A binder for this site on a MarR family transcriptional regulator from an unclassified Streptomyces faced a problem of mixed chemistry. The surface, spread over helices, strands and loops, set alanine, valine and leucine among charged and polar side chains, and the former had to be covered without leaving the latter buried and unpartnered.

The target sequence was: MNRITPRQWAILEALRDHLAECGVGLTVRELGERVGLASSSSASHRLHRLEAARLLTRSGREWTTVTLTGAAVKLLAHRPLVGSRRVV

The starting design, a 72-residue minibinder, was: MPELTPEQRRIKRRLYRMADRILREAAKPITEPAEREAARVTIAALGFGLKARGLSDEEVERKAREVVELLQ

Folding the sequences together gives this model.
């Protein structure tokens, strides 16, 4: 019954898009800027929660070493890209 | 967002060709254009992460296919 919040979606989508475009994950600061969070500590806490939920994994200490798990891929593969959704 | 090097662009093209191949060969095809594009980008993102961990192109494709089968 765990629902993905709008903030969690924004983070997952930002990581997917950056990985697909640049081949690496975002730093905590870059993520906060991308998704509109006021502080890096807020972004860091949210990343750790997604990791605890097994949606993200890392090969090193830095979040730039992030990889999407199979669970995250399942969620994201059915979610249209932000620019292609009829949101606005 | 930094500019990709020529080598990174080649890797990106290979991973997107891989994603297209996997989606074309999937038992349950995704026909909605927006959903198919999302799946394509997501598979490429997975591929980049696996390449960064040192997997060969063959291992990356095998793992990506396994993950896509879970979408079925």
């Amino acid at each position: 019954m765990n629902r993905i919040t709008p903030r969690q979606w924004a983070i997952l989508e930002a990581l997917r898009d950056h990985l697909a475009e640049c081949g690496v994950g975002l730093t905590v600061r870059e993520l906060g800027e991308r998704v509109g969070l006021a502080s890096s500590s807020s972004a860091s806490h949210r990343l750790h929660r997604l990791e605890a939920a097994r949606l993200l994994t890392r090969s090193g200490r830095e979040w730039t070493t992030v990889t999407l798990t199979g669970a995250a891929v399942k969620l994201l593969a059915h979610r249209p890209l932000v620019g292609s959704r009829r949101v606005v | 967002m930094p500019e990709l090097t020529p080598e990174q662009r080649r890797i990106k093209r290979r991973l997107y060709r891989m994603a297209d191949r996997i989606l074309r060969e999937a038992a349950k095809p995704i026909t909605e254009p927006a959903e198919r594009e999302a799946a394509r980008v997501t598979i490429a993102a997975l591929g980049f992460g696996l390449k960064a961990r040192g997997l060969s192109d063959e291992e990356v494709e095998r793992k990506a296919r396994e993950v896509v089968e879970l979408l079925q």

All structures and binding outcomes described here were predicted by computation, not measured. Each mutant was made from the current lead, the best binder up to that point, and compared with it.

When Y16H was made, the starting design was predicted to remain the better binder. The binder's Tyr16, in helix 1, had only grazed target Ala20, whereas histidine hydrogen-bonded to its backbone. The contacts did not explain the loss.

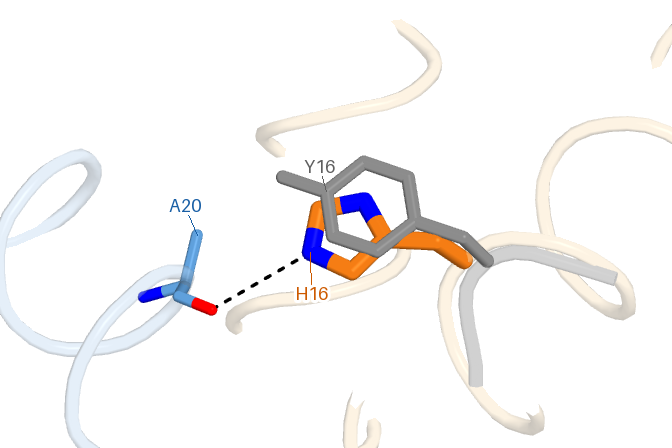
Y16H beside target Ala20, with the old side chain in gray, the new one in orange and the target in blue. Each close-up shows one of several predicted models, with close polar atoms joined by dashes; some don't hold up in repeat predictions, and the text doesn't count them.

Consider V41F, which lowered the predicted affinity. The binder's Val41, in helix 2, had rested against target Arg16 and Leu81, and phenylalanine kept only Leu81. The ring probably fitted this space less well than valine, despite new contacts made by binder Tyr16 and Glu37.

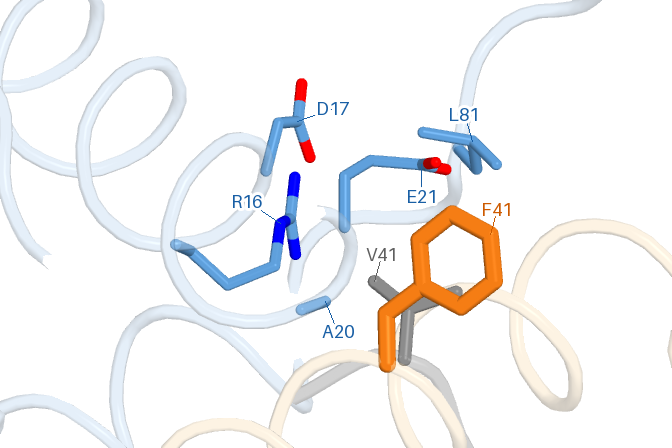
V41F with target Arg16, Ala20 and Leu81.

The L4I/A38I mutant was predicted to bind worse than the current lead. Binder residue 4 lay against target Cys22 as either isomer. Binder Ala38 had skimmed target Arg16, Leu76, Ala77 and the loop from Arg79 to Leu81, but isoleucine brushed only Arg16 and Leu76. Its bulk may have been awkward there, although neither substitution was tested alone.

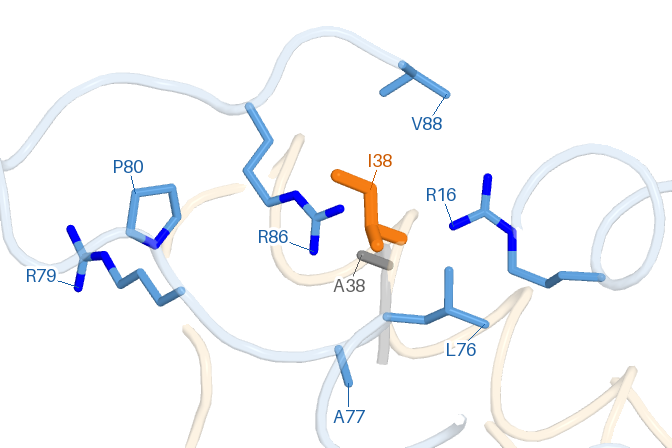
A38I among target Arg16, Leu76, Ala77, Arg79 and Pro80.

The computed effect of K12R on binding was neutral, and lysine was retained. The binder's Lys12 had made glancing contact with target Ala20 and Glu21. Arginine kept the positive charge and hydrogen-bonded to the Glu21 backbone, to no evident advantage.

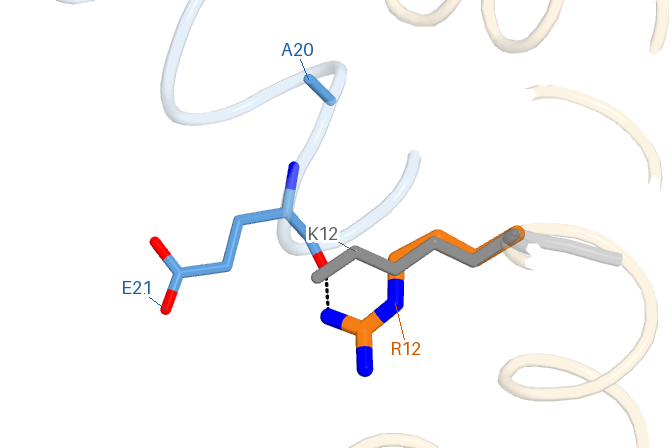
K12R beside target Ala20 and Glu21.

Once A38D and V67A were introduced, the binder was expected to hold the target far more loosely. Binder Asp38 formed salt bridges with target Arg16 and Arg79, while shortening Val67, in binder helix 3, removed its packing against target Val73. The lost hydrophobic contact, the cost of stripping water from a carboxylate, or both may have outweighed the ion pairs.

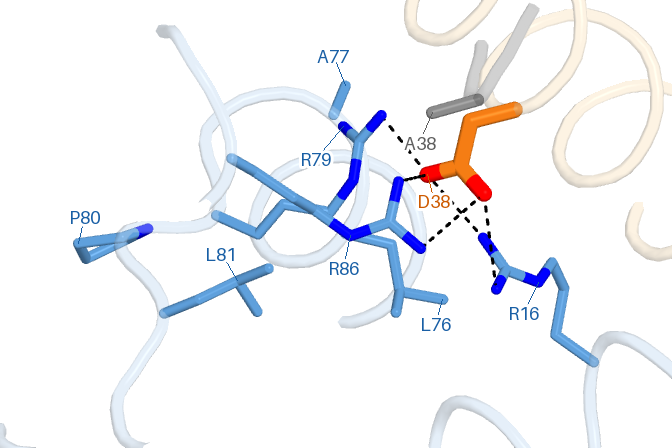
A38D with target Arg16, Arg79 and neighbouring residues.

With A45Q in place, predicted binding fell steeply. The binder's Ala45 had held its methyl group against target Arg16 and Ala20. The mutant could not be placed reliably on the target, so its contacts were unknown, but a reasonable inference was that helix 2 lay too close here to accommodate glutamine.

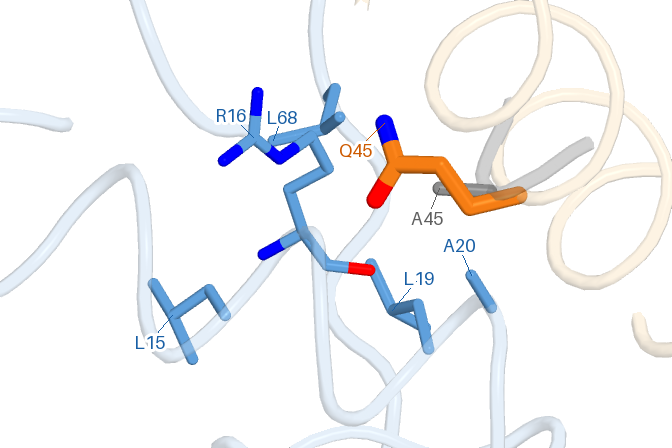
A45Q laid onto the earlier design's pose, near target Arg16, Leu19 and Ala20.

When L46Y was made, the mutant was predicted to outperform the starting design, and it became the current lead. Binder Tyr46 packed against target Val73, as leucine had, and binder Glu37 gained contact with target Leu81. The broad ring may have covered the valine more effectively, although the unchanged partner left the reason uncertain.

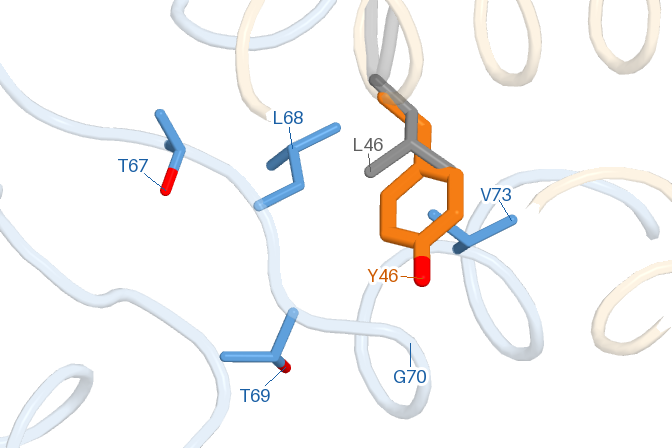
L46Y beside target Thr67 through Gly70 and Val73.

Consider next F48M, which raised the computed affinity and joined L46Y in the current lead. Like phenylalanine, binder Met48 lay over target Ala20 and Gly23. A flexible thioether chain may have followed the contour of these small residues better than a rigid ring. Binder Arg53 also packed against target Thr67 and recovered a hydrogen bond to it seen in the starting design.

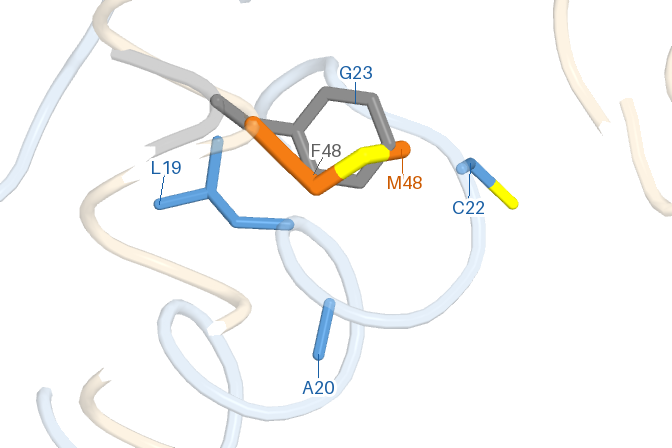
F48M with target Leu19, Ala20, Cys22 and Gly23.

The T42S mutant was expected to bind about as well as the current lead, which was kept. The binder's Thr42 had hydrogen-bonded to target Arg16 and nestled against Arg16, Val73 and Leu76. Serine, a methyl group smaller, retained only the packing with Arg16, so the other interactions appeared dispensable, or were offset as binder Met1 reached target Glu21.

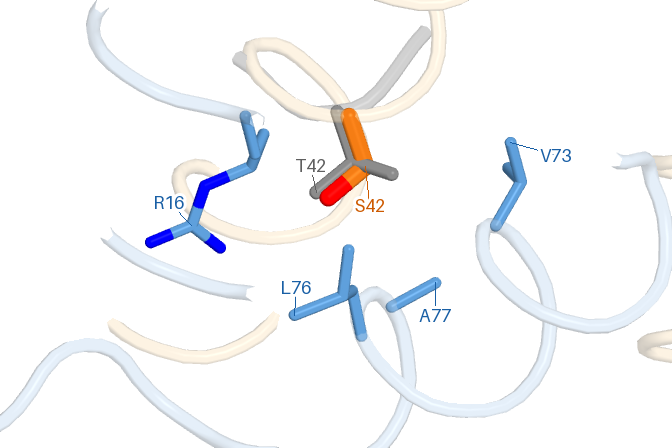
T42S among target Arg16, Val73, Leu76 and Ala77.

The effect of K12L with A34S was a large reduction in predicted binding. In the current lead, binder Lys12 formed a salt bridge with target Glu21, which leucine gave up for packing against Ala20. Binder Ala34 had rested on target Pro80 and shared a backbone hydrogen bond with Leu81, whereas serine made no lasting contact. Either loss could have been responsible.

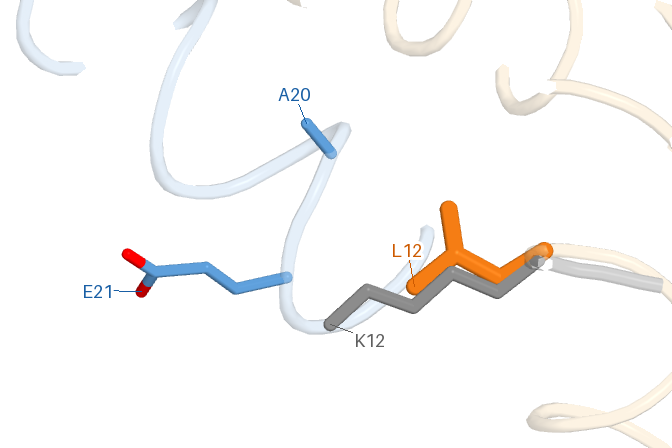
K12L beside target Ala20 and Glu21.

Once Y16L and A39G were introduced, the modelled binder held the target about as before, and neither was kept. Binder residue 16 exchanged a faint contact with target Ala20 for equally faint ones with Val87 and Val88. Removing the methyl group of binder Ala39 loosened its contact with target Ala77, while binder Met1 and Arg53 found additional partners.

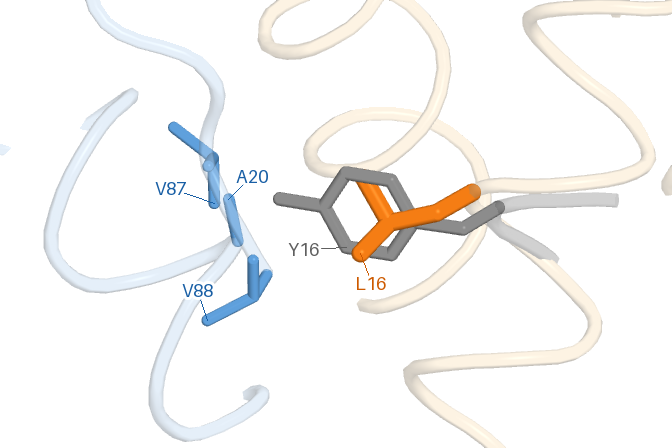
Y16L with target Ala20, Val87 and Val88.

With L71I in place, computed binding stayed level, and the current lead stood. Both isomers at this position in binder helix 3 lay against target Lys74, Ala77 and His78, suggesting that the patch was insensitive to where the aliphatic chain branched.

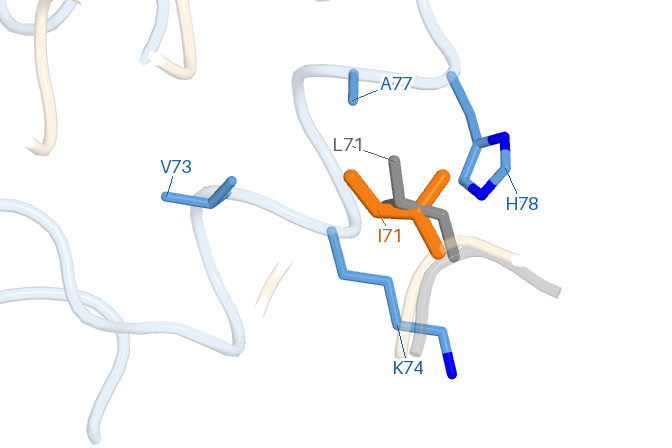
L71I with target Val73, Lys74, Ala77 and His78.

When L4V was made, the current lead was matched in predicted binding, but not replaced. The binder's Leu4 by then only skirted target Glu21 and Cys22, and valine grazed Glu21 alone, so there was probably little to lose. Elsewhere, binder Lys12 lost its packing against target Glu21, and binder Arg53 gained a hydrogen bond to the backbone of target Thr57.

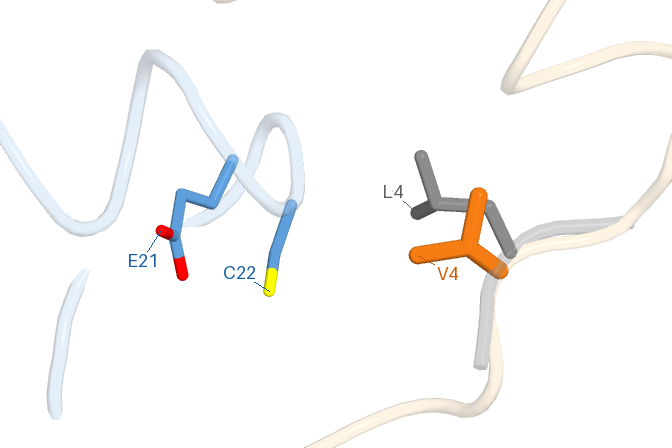
L4V beside target Glu21 and Cys22.

Consider E35D, which neither raised nor lowered the expected affinity and was set aside. The binder's Glu35 had lightly touched target Ala77, His78 and Pro80, and the shorter aspartate brushed only Pro80. Binder Ala34 and Ala38 ceased to pack against that proline, at no apparent cost.

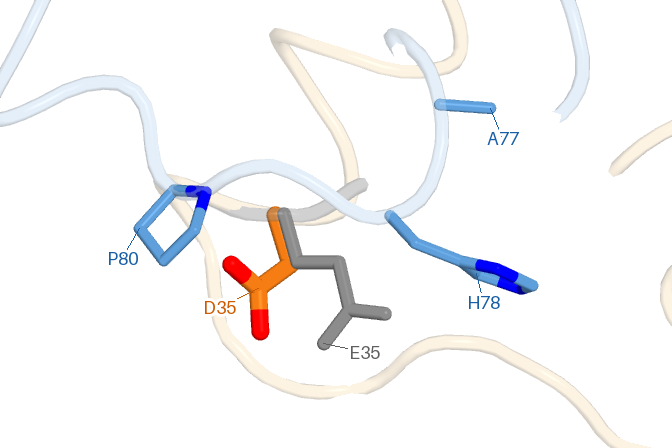
E35D near target Ala77, His78 and Pro80.

The Y16H/A26L mutant was predicted to bind better, and both substitutions entered the current lead. Binder His16 packed against target Ala20 and hydrogen-bonded to its backbone, while binder Arg53 gained a bond to the backbone of target Thr57. Residue 26, in a binder loop, had no persistent target contact as alanine or leucine. Since Y16H alone had been unfavourable in the starting design, the gain could have reflected an indirect effect of Leu26, the presence of Tyr46 and Met48 in the binder, or both.

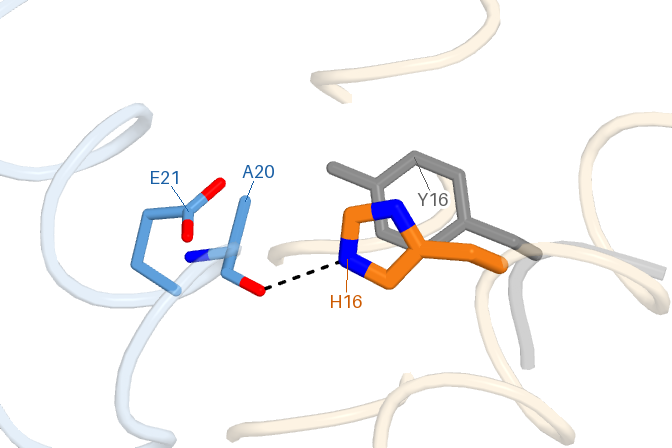
Y16H beside target Ala20 and Glu21.

The modelled effect of T42I on binding was a reduction. Binder Ile42 added packing against target Ala77 but could not hydrogen-bond to Arg16. Serine had lost that bond without penalty in an earlier lead, which made bulk or loss of polarity the likelier cause. Consistent with crowding, binder Glu37 and Ala38 lost their packing against the target loop bearing Pro80 and Leu81.

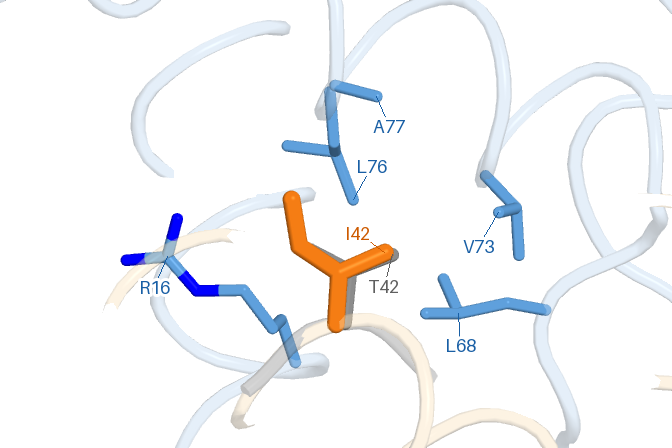
T42I among target Arg16, Val73, Leu76 and Ala77.

Once L4F and R53L were introduced, the binder was predicted to bind more loosely. Binder Phe4 preserved the contact with target Cys22. Binder Arg53 had hydrogen-bonded to target Thr67 and the Thr57 backbone and lain along Ser59 and Thr67, whereas leucine scarcely reached the latter pair. Losing the guanidinium group at this polar patch was a plausible cause, though it was not tested alone.

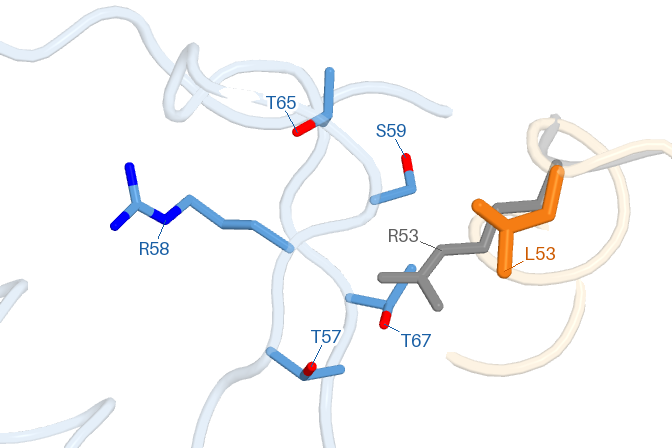
R53L with target Thr57, Ser59 and Thr67.

With E37G and G49L in place, expected binding fell sharply. Binder Gly37 retained only a trace of glutamate's contact with target Leu81, and glycine also tends to destabilize helices. Binder Gly49 had sat lightly against target Leu19, Gly23 and Thr67, and leucine packed against Thr67. Meanwhile binder Tyr46 lost target Val73, and binder Arg53 lost target Thr57 and Ser59. The leucine may have wedged helix 2 away, but the two effects could not be separated.

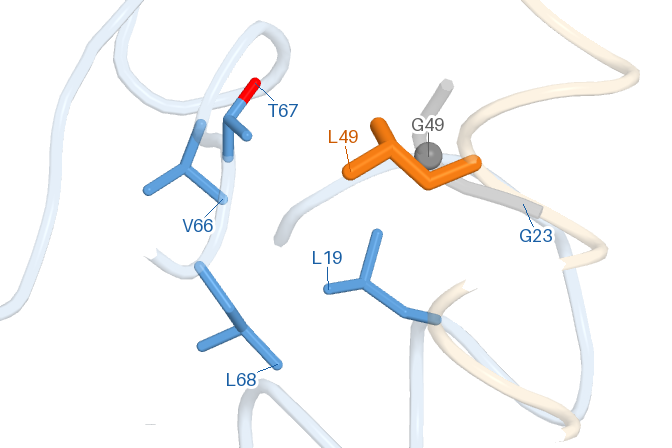
G49L near target Leu19, Gly23 and Thr67.

When L71V was made, the mutant matched the current lead in computed binding and was not carried forward. Binder Val71 kept target Lys74 and His78 but no longer packed against Ala77, while binder Tyr46 gained target Leu68. The position again seemed tolerant of a different aliphatic shape.

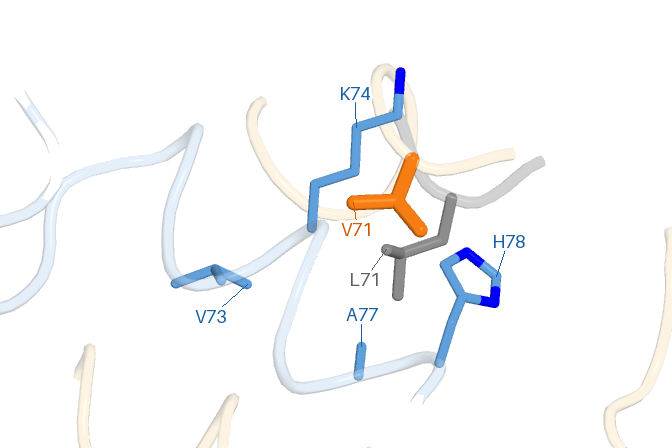
L71V with target Val73, Lys74, Ala77 and His78.

The best design overall carried Y16H, A26L, L46Y and F48M. Its interface was modelled with confidence, and it was predicted to bind far better than the starting design.

Its sequence was: MPELTPEQRRIKRRLHRMADRILRELAKPITEPAEREAARVTIAAYGMGLKARGLSDEEVERKAREVVELLQ

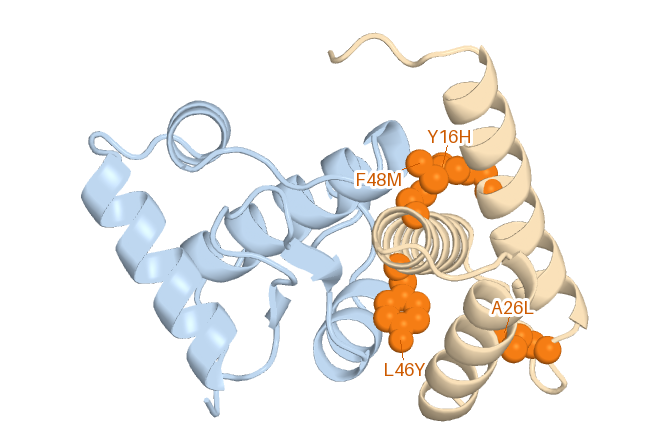
The final complex, with the target in pale blue, the binder in pale orange and the side chains introduced by Y16H, A26L, L46Y and F48M as orange spheres.

The predictions favoured an interface carried by binder helix 2, with compact side chains where it crossed target Arg16: valine at 41, threonine or serine at 42, and alanine at 45. Farther along, they preferred tyrosine at 46 against target Val73 and flexible methionine at 48 over target Ala20 and Gly23. Binder helix 3 supplied aliphatic packing through Val67 and position 71, where leucine, isoleucine and valine served about equally. On the less direct evidence of paired substitutions, the predictions also favoured polar partners around this core: binder Lys12 for target Glu21, binder Arg53 for target Thr57 and Thr67, and binder His16, accompanied by Leu26, for the backbone of target Ala20.

What the predictions most consistently disfavoured was added bulk on the close-fitting face of helix 2. Single substitutions showed this at binder positions 41, 42 and 45, and paired ones suggested keeping Ala34, Ala38 and Gly49 small as well. An extra hydrogen bond or salt bridge was no guarantee of better predicted binding, and was not worth the sacrifice of that fit.